A leucine just past a glycine-glycine turn is the most distinctive residue of this site on the target, a DUF1508 domain-containing protein from Flavobacteriaceae. Arginines and a lysine lie on the surrounding strands and loops, and a helix borders the site. The binder is a helical minibinder of 72 residues.

Target: MALFVISKQESGNYRFTFTLRKGNPVLTGISCREKPDCEAIIAAMKEHIGLFTVTRKHTPSGRYFFRLSRGGLVLATSRKFTTLLRLSKAIENVTEQIAEAEILDFSGNEDVFAGSSR

Starting design: RKSAMEIFEEMSDEEQDEMIEKFYEFFLIRRAAQGQGSSSISRGEAMIEYIMMSPEEQEQFMEDLLEWMESQ

The two are predicted to dock like this:
């Protein structure tokens, strides 16, 4: 099952990652001040993935990645890939799998230091 | 010459965080000028409204945002 994972960062902000079925995390979302903002972006990607622009990038080191944006607003950035073929397959798989992905919220552990049993 | 959209899309992760705050501030200013009053809207809701704009509206918004940021 493809999976979104929401987590709380050291900054106190929230981020999501997206993992393909049988794969490593492939996308990292933008930093969000509030968890509902992360959830809103996830929902927009699941419902409206066809509206997003996929921009392919090439690093000086010879790796490839892509960004998902809408109207210049970048919402997620992919991991690096060694070949254009792997990049293209990742884009295809994200497009195919994102609408039915489940959401796992690990950010509820933000209070681990504030009163949970250690 | 890069459009405002291209400038924002190519920003680093740190620059993206600052741009989102400016985006939201400008979104609220524009919203108030359009007579939508004091009704509260979150950053996520503003981003969703923006995402659902037409490409022409988005282009104008981002050009105006860039100009506003330069005027601050």
């Amino acid at each position: 099952m493809a999976l979104f994972v929401i987590s709380k960062q050291e900054s106190g902000n929230y981020r999501f990652t997206f993992t393909l079925r049988k794969g490593n995390p492939v996308l990292t979302g933008i930093s969000c001040r509030e968890k509902p903002d992360c959830e809103a972006i996830i929902a927009a990607m699941k419902e409206h993935i066809g509206l997003f622009t996929v921009t392919r990038k090439h690093t000086p080191s010879g790796r490839y990645f892509f960004r998902l944006s809408r109207g210049g607003l970048v919402l997620a950035t992919s991991r690096k890939f060694t070949t254009l073929l792997r990049l293209s397959k990742a884009i295809e798989n994200v497009t195919e799998q994102i609408a039915e992905a489940e959401i796992l919220d690990f950010s509820g552990n933000e209070d681990v230091f504030a009163g949970s049993s250690r | 010459r890069k459009s405002a959209m291209e400038i924002f899309e190519e920003m680093s992760d740190e620059e993206q965080d600052e741009m989102i705050e400016k985006f939201y501030e400008f979104f609220l200013i524009r919203r108030a000028a359009q007579g939508q009053g004091s009704s509260s809207i979150s950053r996520g809701e503003a981003m969703i409204e923006y995402i659902m704009m037409s490409p022409e509206e988005q282009e104008q918004f981002m050009e105006d945002l860039l100009e506003w940021m330069e005027s601050q």

All structures and binding outcomes here are computed, and none is measured. Each round mutates the current lead, which at first is the starting design. Residues belong to the binder unless marked as the target's.

## Round 1: E21R and P55E

Glu21, on helix 2, forms a salt bridge with target Arg33, while Pro55, on helix 4, grazes target Arg70. Mutating both gives a predicted loss, and the lead stays. Arg21 now lies against target Arg33, like charge beside like, and Glu55 finds no steady partner. Repulsion is a plausible cause, although Arg43 gains a salt bridge with target Asp37 and the proline's removal may also count.

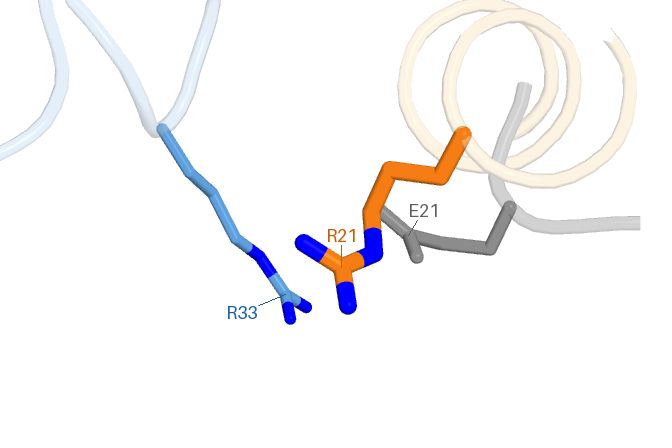
E21R beside target Arg33, with the old side chain gray, the new one orange and target residues blue. Here and below, any dashes link polar atoms that lie close in one sampled model; only those that persist from model to model count as bonds in the text.

## Round 2: F8W and Y50F

Phe8, on helix 1, brushes target Gly72. Tyr50, on helix 3, rests against target Gly71 and Leu73 and hydrogen-bonds to the Gly71 backbone. The pair brings a large predicted loss and is dropped. The variant cannot be placed reliably on the target. Phenylalanine lacks the hydroxyl for that hydrogen bond and tryptophan may crowd the turn, but the effects cannot be separated.

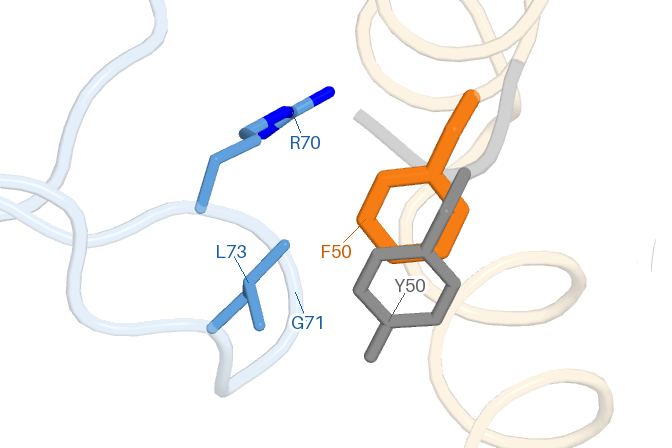
Y50F with target Arg70, Gly71 and Leu73.

## Round 3: E21D and P55N

The acid bridging to target Arg33 is shortened, and the proline at the edge of target Arg70 becomes asparagine. A predicted loss follows, leaving the lead unchanged. Yet Asp21 keeps the salt bridge and Asn55 adds a hydrogen bond to target Arg70, so the contacts offer no explanation. As in round 1, the proline is gone, and its rigidity may matter near the start of helix 4.

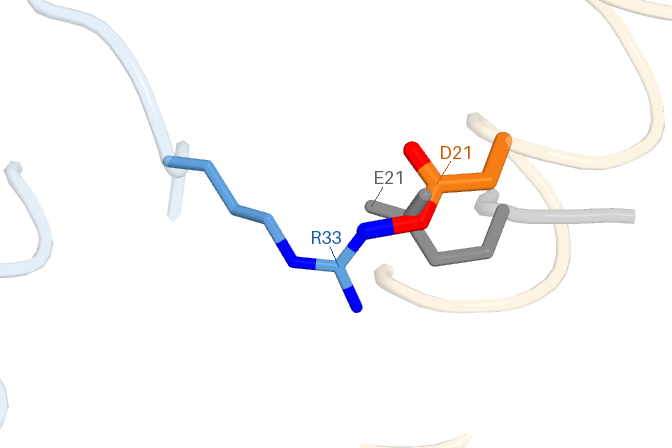
E21D next to target Arg33.

## Round 4: Q16E

Gln16, on helix 2, lies against target Val74. Swapping its amide for a carboxylate causes a large predicted loss, so glutamine stays. Glu16 contacts target Ile30 instead, and Arg43 no longer rests on target Arg33. The side chains are almost the same size, which suggests that a charge is costly beside these hydrophobic residues, where it would be partly shielded from water.

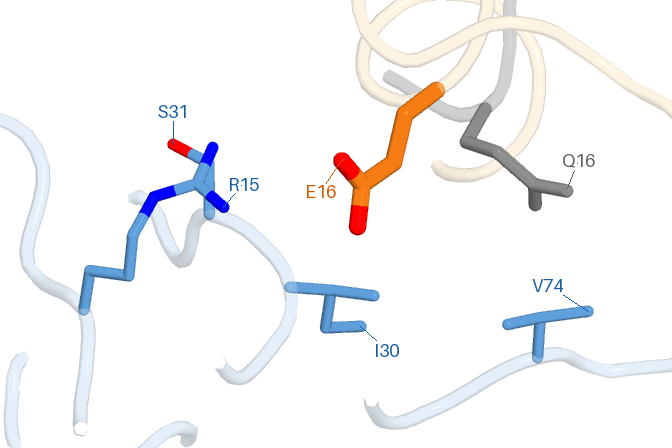
Q16E among target Arg15, Ile30, Ser31 and Val74.

## Round 5: S42N and Y50H

Ser42, in a loop, only skims target Asp37, and Tyr50 holds the target's turn at Gly71 and Leu73. The outcome is a predicted loss, and neither mutation is kept. Asn42 remains peripheral. His50 preserves both the packing and the hydrogen bond to the target Gly71 backbone, though Gln58 slips off target Arg70. A smaller, more polar ring may fit less well, but Asn42 could share the blame.

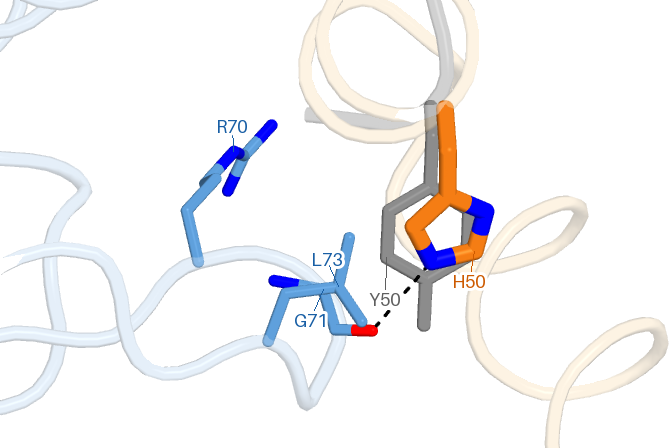
Y50H with target Arg70, Gly71 and Leu73.

## Round 6: I20E and I48E

Ile20, on helix 2, sits against target Leu73, and Ile48, on helix 3, against target Ala40. Turning both into glutamate produces a large predicted loss, and the lead stands. No dependable binding pose emerges. These nonpolar partners offer nothing to compensate a carboxylate, which probably explains the result, though either mutation could dominate.

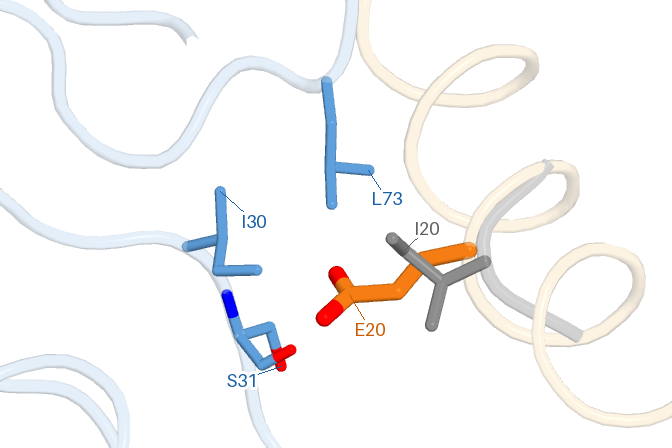
I20E, overlaid on the current lead's pose, with target Ile30, Ser31 and Leu73.

## Round 7: D13S

Asp13, on helix 2, is in marginal contact with target Arg67. Serine here means a predicted loss and is not carried forward. Ser13 is just as loosely engaged with that arginine, and Ile20 picks up target Ile30. The likely cost is the missing negative charge, which can attract an arginine even without close contact.

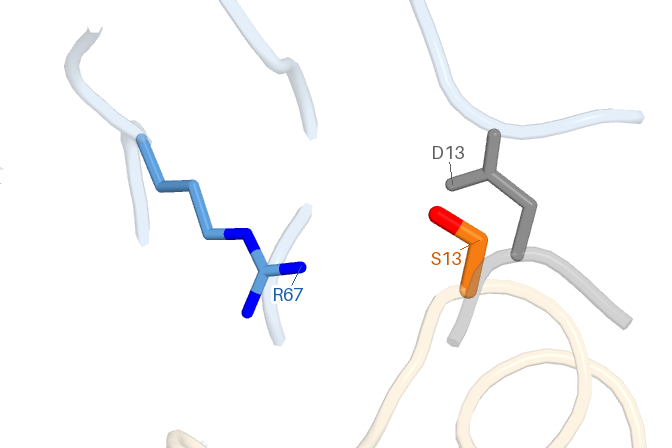
D13S near target Arg67.

## Round 8: E10L

Glu10, on helix 1, lies at the fringe of target Lys57 and Arg67. With leucine in its place there is a large predicted loss, so the lead holds. Leu10 has no lasting contact with the target, and Gln16 leaves target Val74. Again an acid has been taken from beside basic residues, and its attraction seems to matter more than its light contact implies.

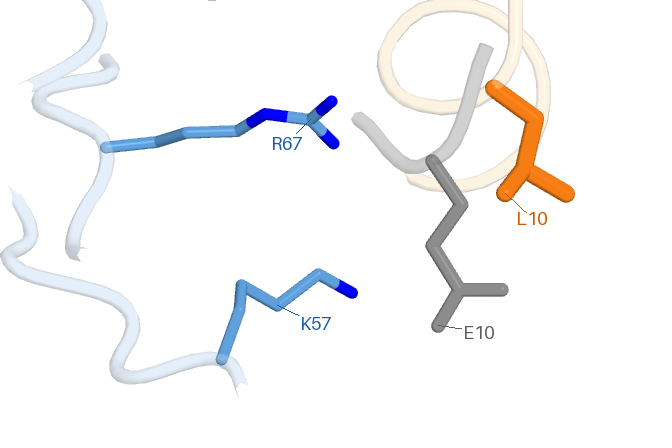
E10L near target Lys57 and Arg67.

## Round 9: E9N and I20L

Glu9, on helix 1, hydrogen-bonds to target Thr55 and Ser69, lies against target Thr55 and Val74, and makes hydrogen bonds involving backbone with target Arg67 and Gly72. Ile20 touches target Leu73. The double mutation is set aside after a large predicted loss. Its position on the target is unresolved. Shorter, neutral asparagine probably cannot sustain the glutamate's network, though leucine's different branching may contribute.

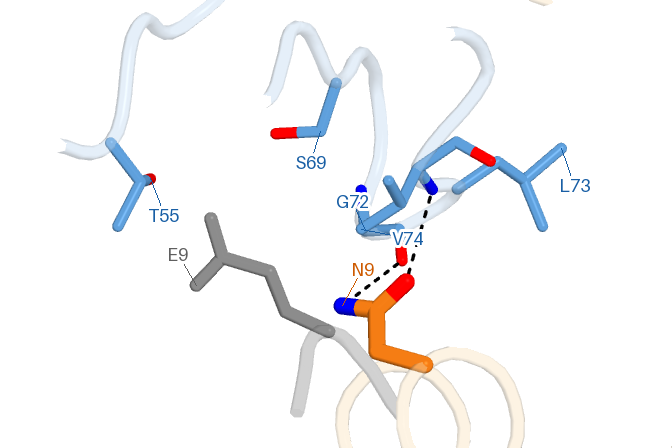
E9N with target Thr55, Ser69, Gly72, Leu73 and Val74.

## Round 10: G37S and M52L

Gly37 is in a loop with no regular target contact, while Met52, on helix 3, lies across target His48 and Leu51. This pair yields a predicted gain and becomes the current lead.

Ser37 stays clear of the target, and Leu52 keeps only target His48. Elsewhere, Ile20 reaches target Ile30 and Met62 reaches target Leu73. Leucine is less flexible than methionine, and serine less so than glycine, so either might help settle the binder. Neither is tested alone.

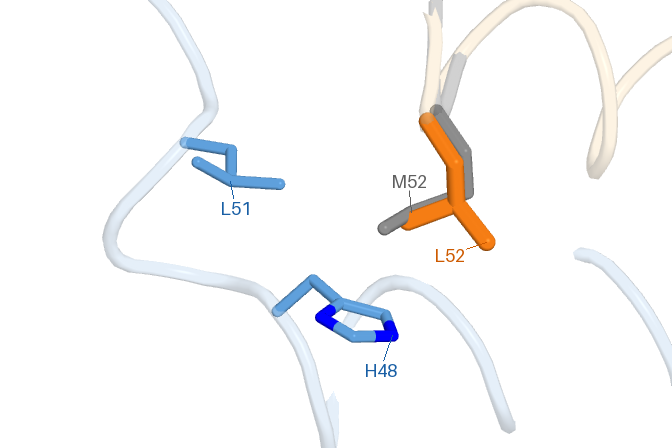
M52L with target His48 and Leu51.

## Round 11: E10R

Glu10 still sits loosely by target Lys57 and Arg67. Reversing its charge leads to a large predicted loss, and the lead is retained. Arg10 only grazes target Lys57, and the salt bridge that neighboring Glu9 makes with that lysine in the current lead disappears. Together with E10L, this points to a need for negative charge facing the basic patch.

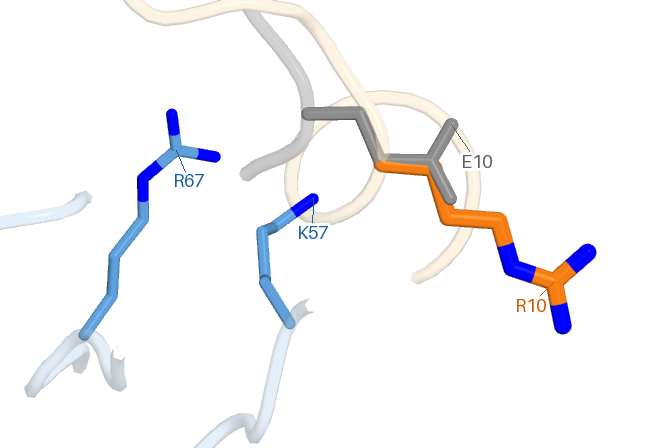
E10R near target Lys57 and Arg67.

## Round 12: E9K and P55A

In the current lead, Glu9 bridges to target Lys57, hydrogen-bonds with target Thr55 and Arg67, and touches target Val74. Pro55 brushes target Arg70. The predicted loss is large, and both mutations are discarded. As with Asn9, no trustworthy pose is found. Lysine would bring positive charge to an already positive patch, a likely cause, although the proline changes too.

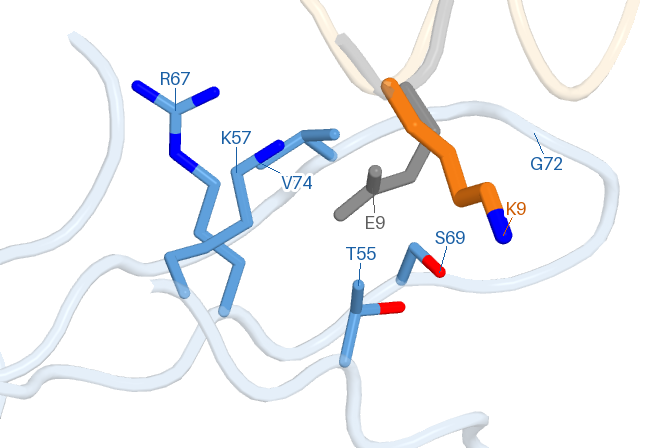
E9K with target Thr55, Lys57, Arg67, Ser69, Gly72 and Val74.

## Round 13: F8M and P55A

Phe8 lightly touches target Gly72 and Val74, as Pro55 does target Arg70. Replacing them results in a large predicted loss, so the lead is unaltered. Met8 settles against target Gly72 and Ala55 stays marginal. Glu9 shifts toward target Ser69 and Gly72, giving up its hydrogen bond to target Thr55 and its salt bridge with target Lys57. Phe8 may help position its neighbor, but every variant lacking Pro55 has also lost ground.

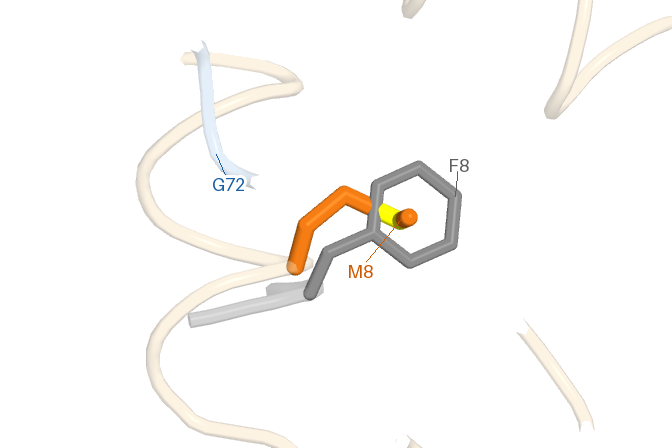
F8M beside target Gly72.

## Round 14: Q58N

Gln58, on helix 4, hydrogen-bonds to target Arg70 and lies against both that residue and target Gly71. Shortening it by a methylene gives a predicted gain, and Asn58 joins Ser37 and Leu52 in the current lead.

Asn58 keeps the hydrogen bond and the contact with target Gly71 but no longer leans on the arginine, while Met5 lets go of target Gly72. Added contact is therefore not the reason. The shorter amide may make the same bond with less freedom to give up.

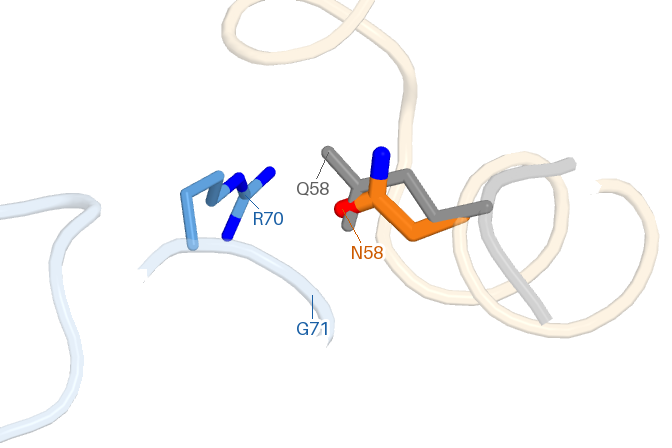
Q58N with target Arg70 and Gly71.

## Round 15: G44K and Y50F

Gly44, on helix 3, makes a backbone hydrogen bond with target Asp37, and Tyr50 bonds to the backbone of target Gly71. A large predicted loss rules out the pair. Both bonds vanish: Lys44 lies on target Ala40, which Ile48 no longer reaches, and Phe50 rests on target Arg70 and Leu73. Both variants with Phe50 fare worse than the one with His50, consistent with a need for a hydrogen-bond donor, though lysine's bulk may also disturb helix 3.

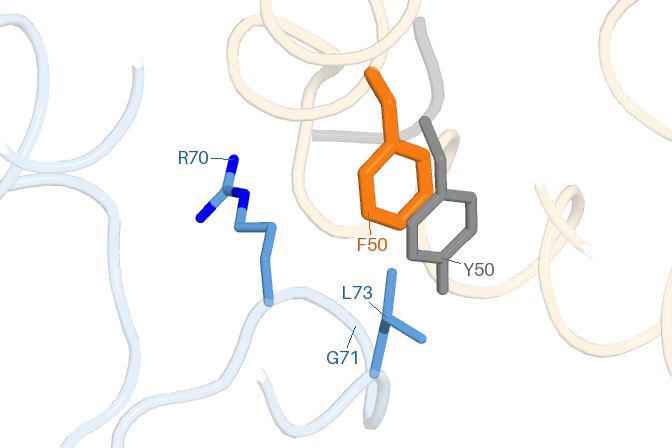
Y50F with target Arg70, Gly71 and Leu73.

## Round 16: I41V

Ile41 is a loop residue without a steady partner on the target. Trimming it to valine leaves predicted binding essentially unchanged, and the lead keeps isoleucine. Val41 is also out of contact, so the missing carbon probably has little bearing on the interface.

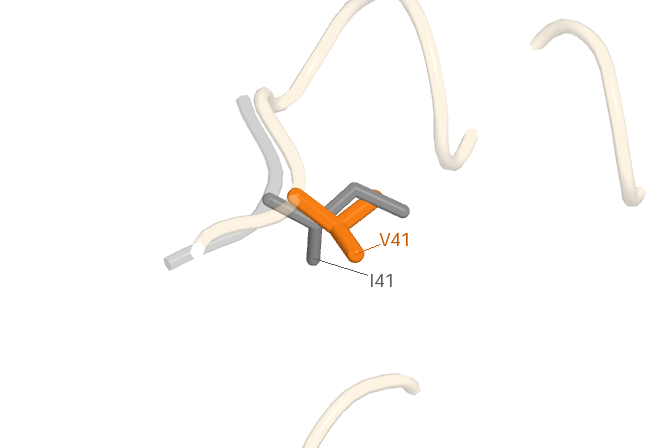
I41V, with no target residue close enough to draw.

## Round 17: M5I and R31A

Met5, on helix 1, rests on target Gly71, while Arg31, on helix 2, makes no sustained target contact. Together the mutations register a predicted loss and are not adopted. Ile5 covers target Gly71 and Gly72, and Ala31 remains uninvolved. Glu9 gains a hydrogen bond to target Ser69 but loses its salt bridge with target Lys57. A branched side chain may nudge helix 1, though an effect of Ala31 cannot be excluded.

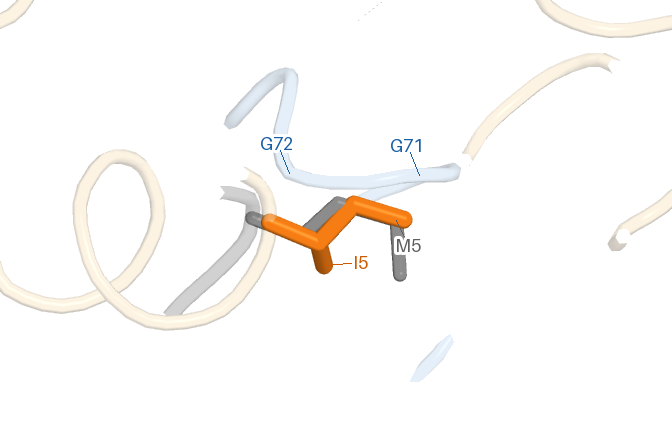
M5I against target Gly71 and Gly72.

## Round 18: M5L

Met5, lying on target Gly71, now changes alone. Leucine incurs a large predicted loss, so methionine remains. Like Ile5, Leu5 touches both target Gly71 and Gly72, and the contacts reveal no clear defect. One inference fits both variants: slender, flexible methionine follows the exposed backbone of the turn better than a branched side chain does.

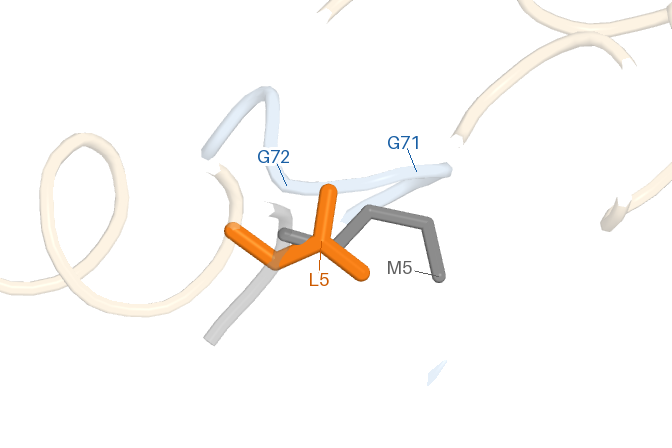
M5L against target Gly71 and Gly72.

## Round 19: S3T

Ser3, in the N-terminal loop, has no regular contact with the target. Threonine brings no appreciable predicted change, and the lead stays as it is. Thr3 is likewise off the interface, which probably explains the tolerance. A backbone hydrogen bond appears between Glu9 and target Gly72, without evident benefit.

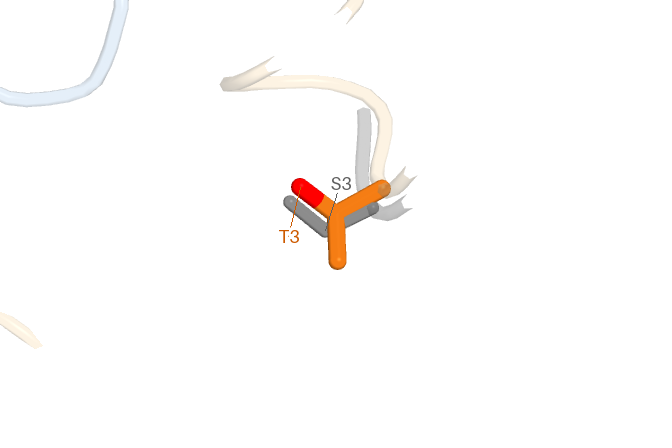
S3T, with no target residue near enough to show.

## The final design

The best design is the lead from round 14, carrying G37S, M52L and Q58N. It shows a large predicted gain over the start, and its interface is modelled with confidence.

Final design: RKSAMEIFEEMSDEEQDEMIEKFYEFFLIRRAAQGQSSSSISRGEAMIEYILMSPEENEQFMEDLLEWMESQ

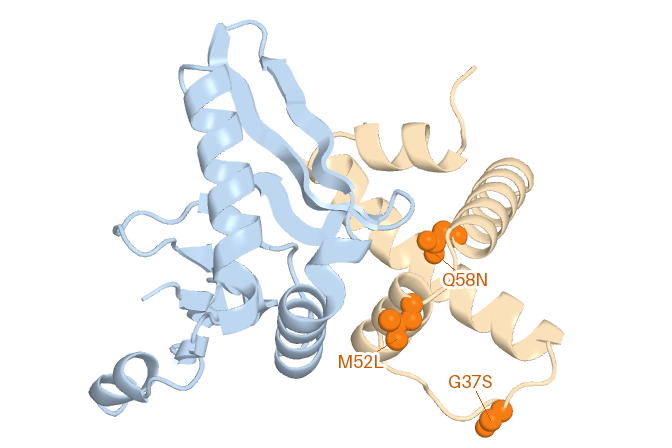
The final complex, with the target pale blue, the binder pale orange and side chains that differ from the start as orange spheres.

## What this target wants

The predictions favor a hydrophobic center around target Leu73, formed by Ile20, Phe23, Met47, Tyr50 and Met62. Ile48, Ile51 and Leu52 extend it toward target Ala40, Leu75 and His48. Acids are disfavored along this surface: position 16 prefers neutral glutamine beside target Val74, and glutamates at 20 and 48 fare badly together.

Negative charge is favored opposite the target's basic residues. Glu9, Glu10 and Asp13 face target Lys57 and Arg67, and removing the charge at 10 or 13 is enough for a predicted loss, even where contact looks slight. Glu21 pairs with target Arg33, though its contribution is never isolated.

At the target's turn from Arg70 to Gly72, the predictions favor unbranched Met5, a short amide at 58, and Tyr50 with its hydrogen-bond donor. Phe8, Gly44 and Pro55 are best retained, on the weaker evidence of paired mutations, while positions 3 and 41 tolerate conservative changes. Extra contacts alone are a poor guide, since several variants add them and still lose predicted binding.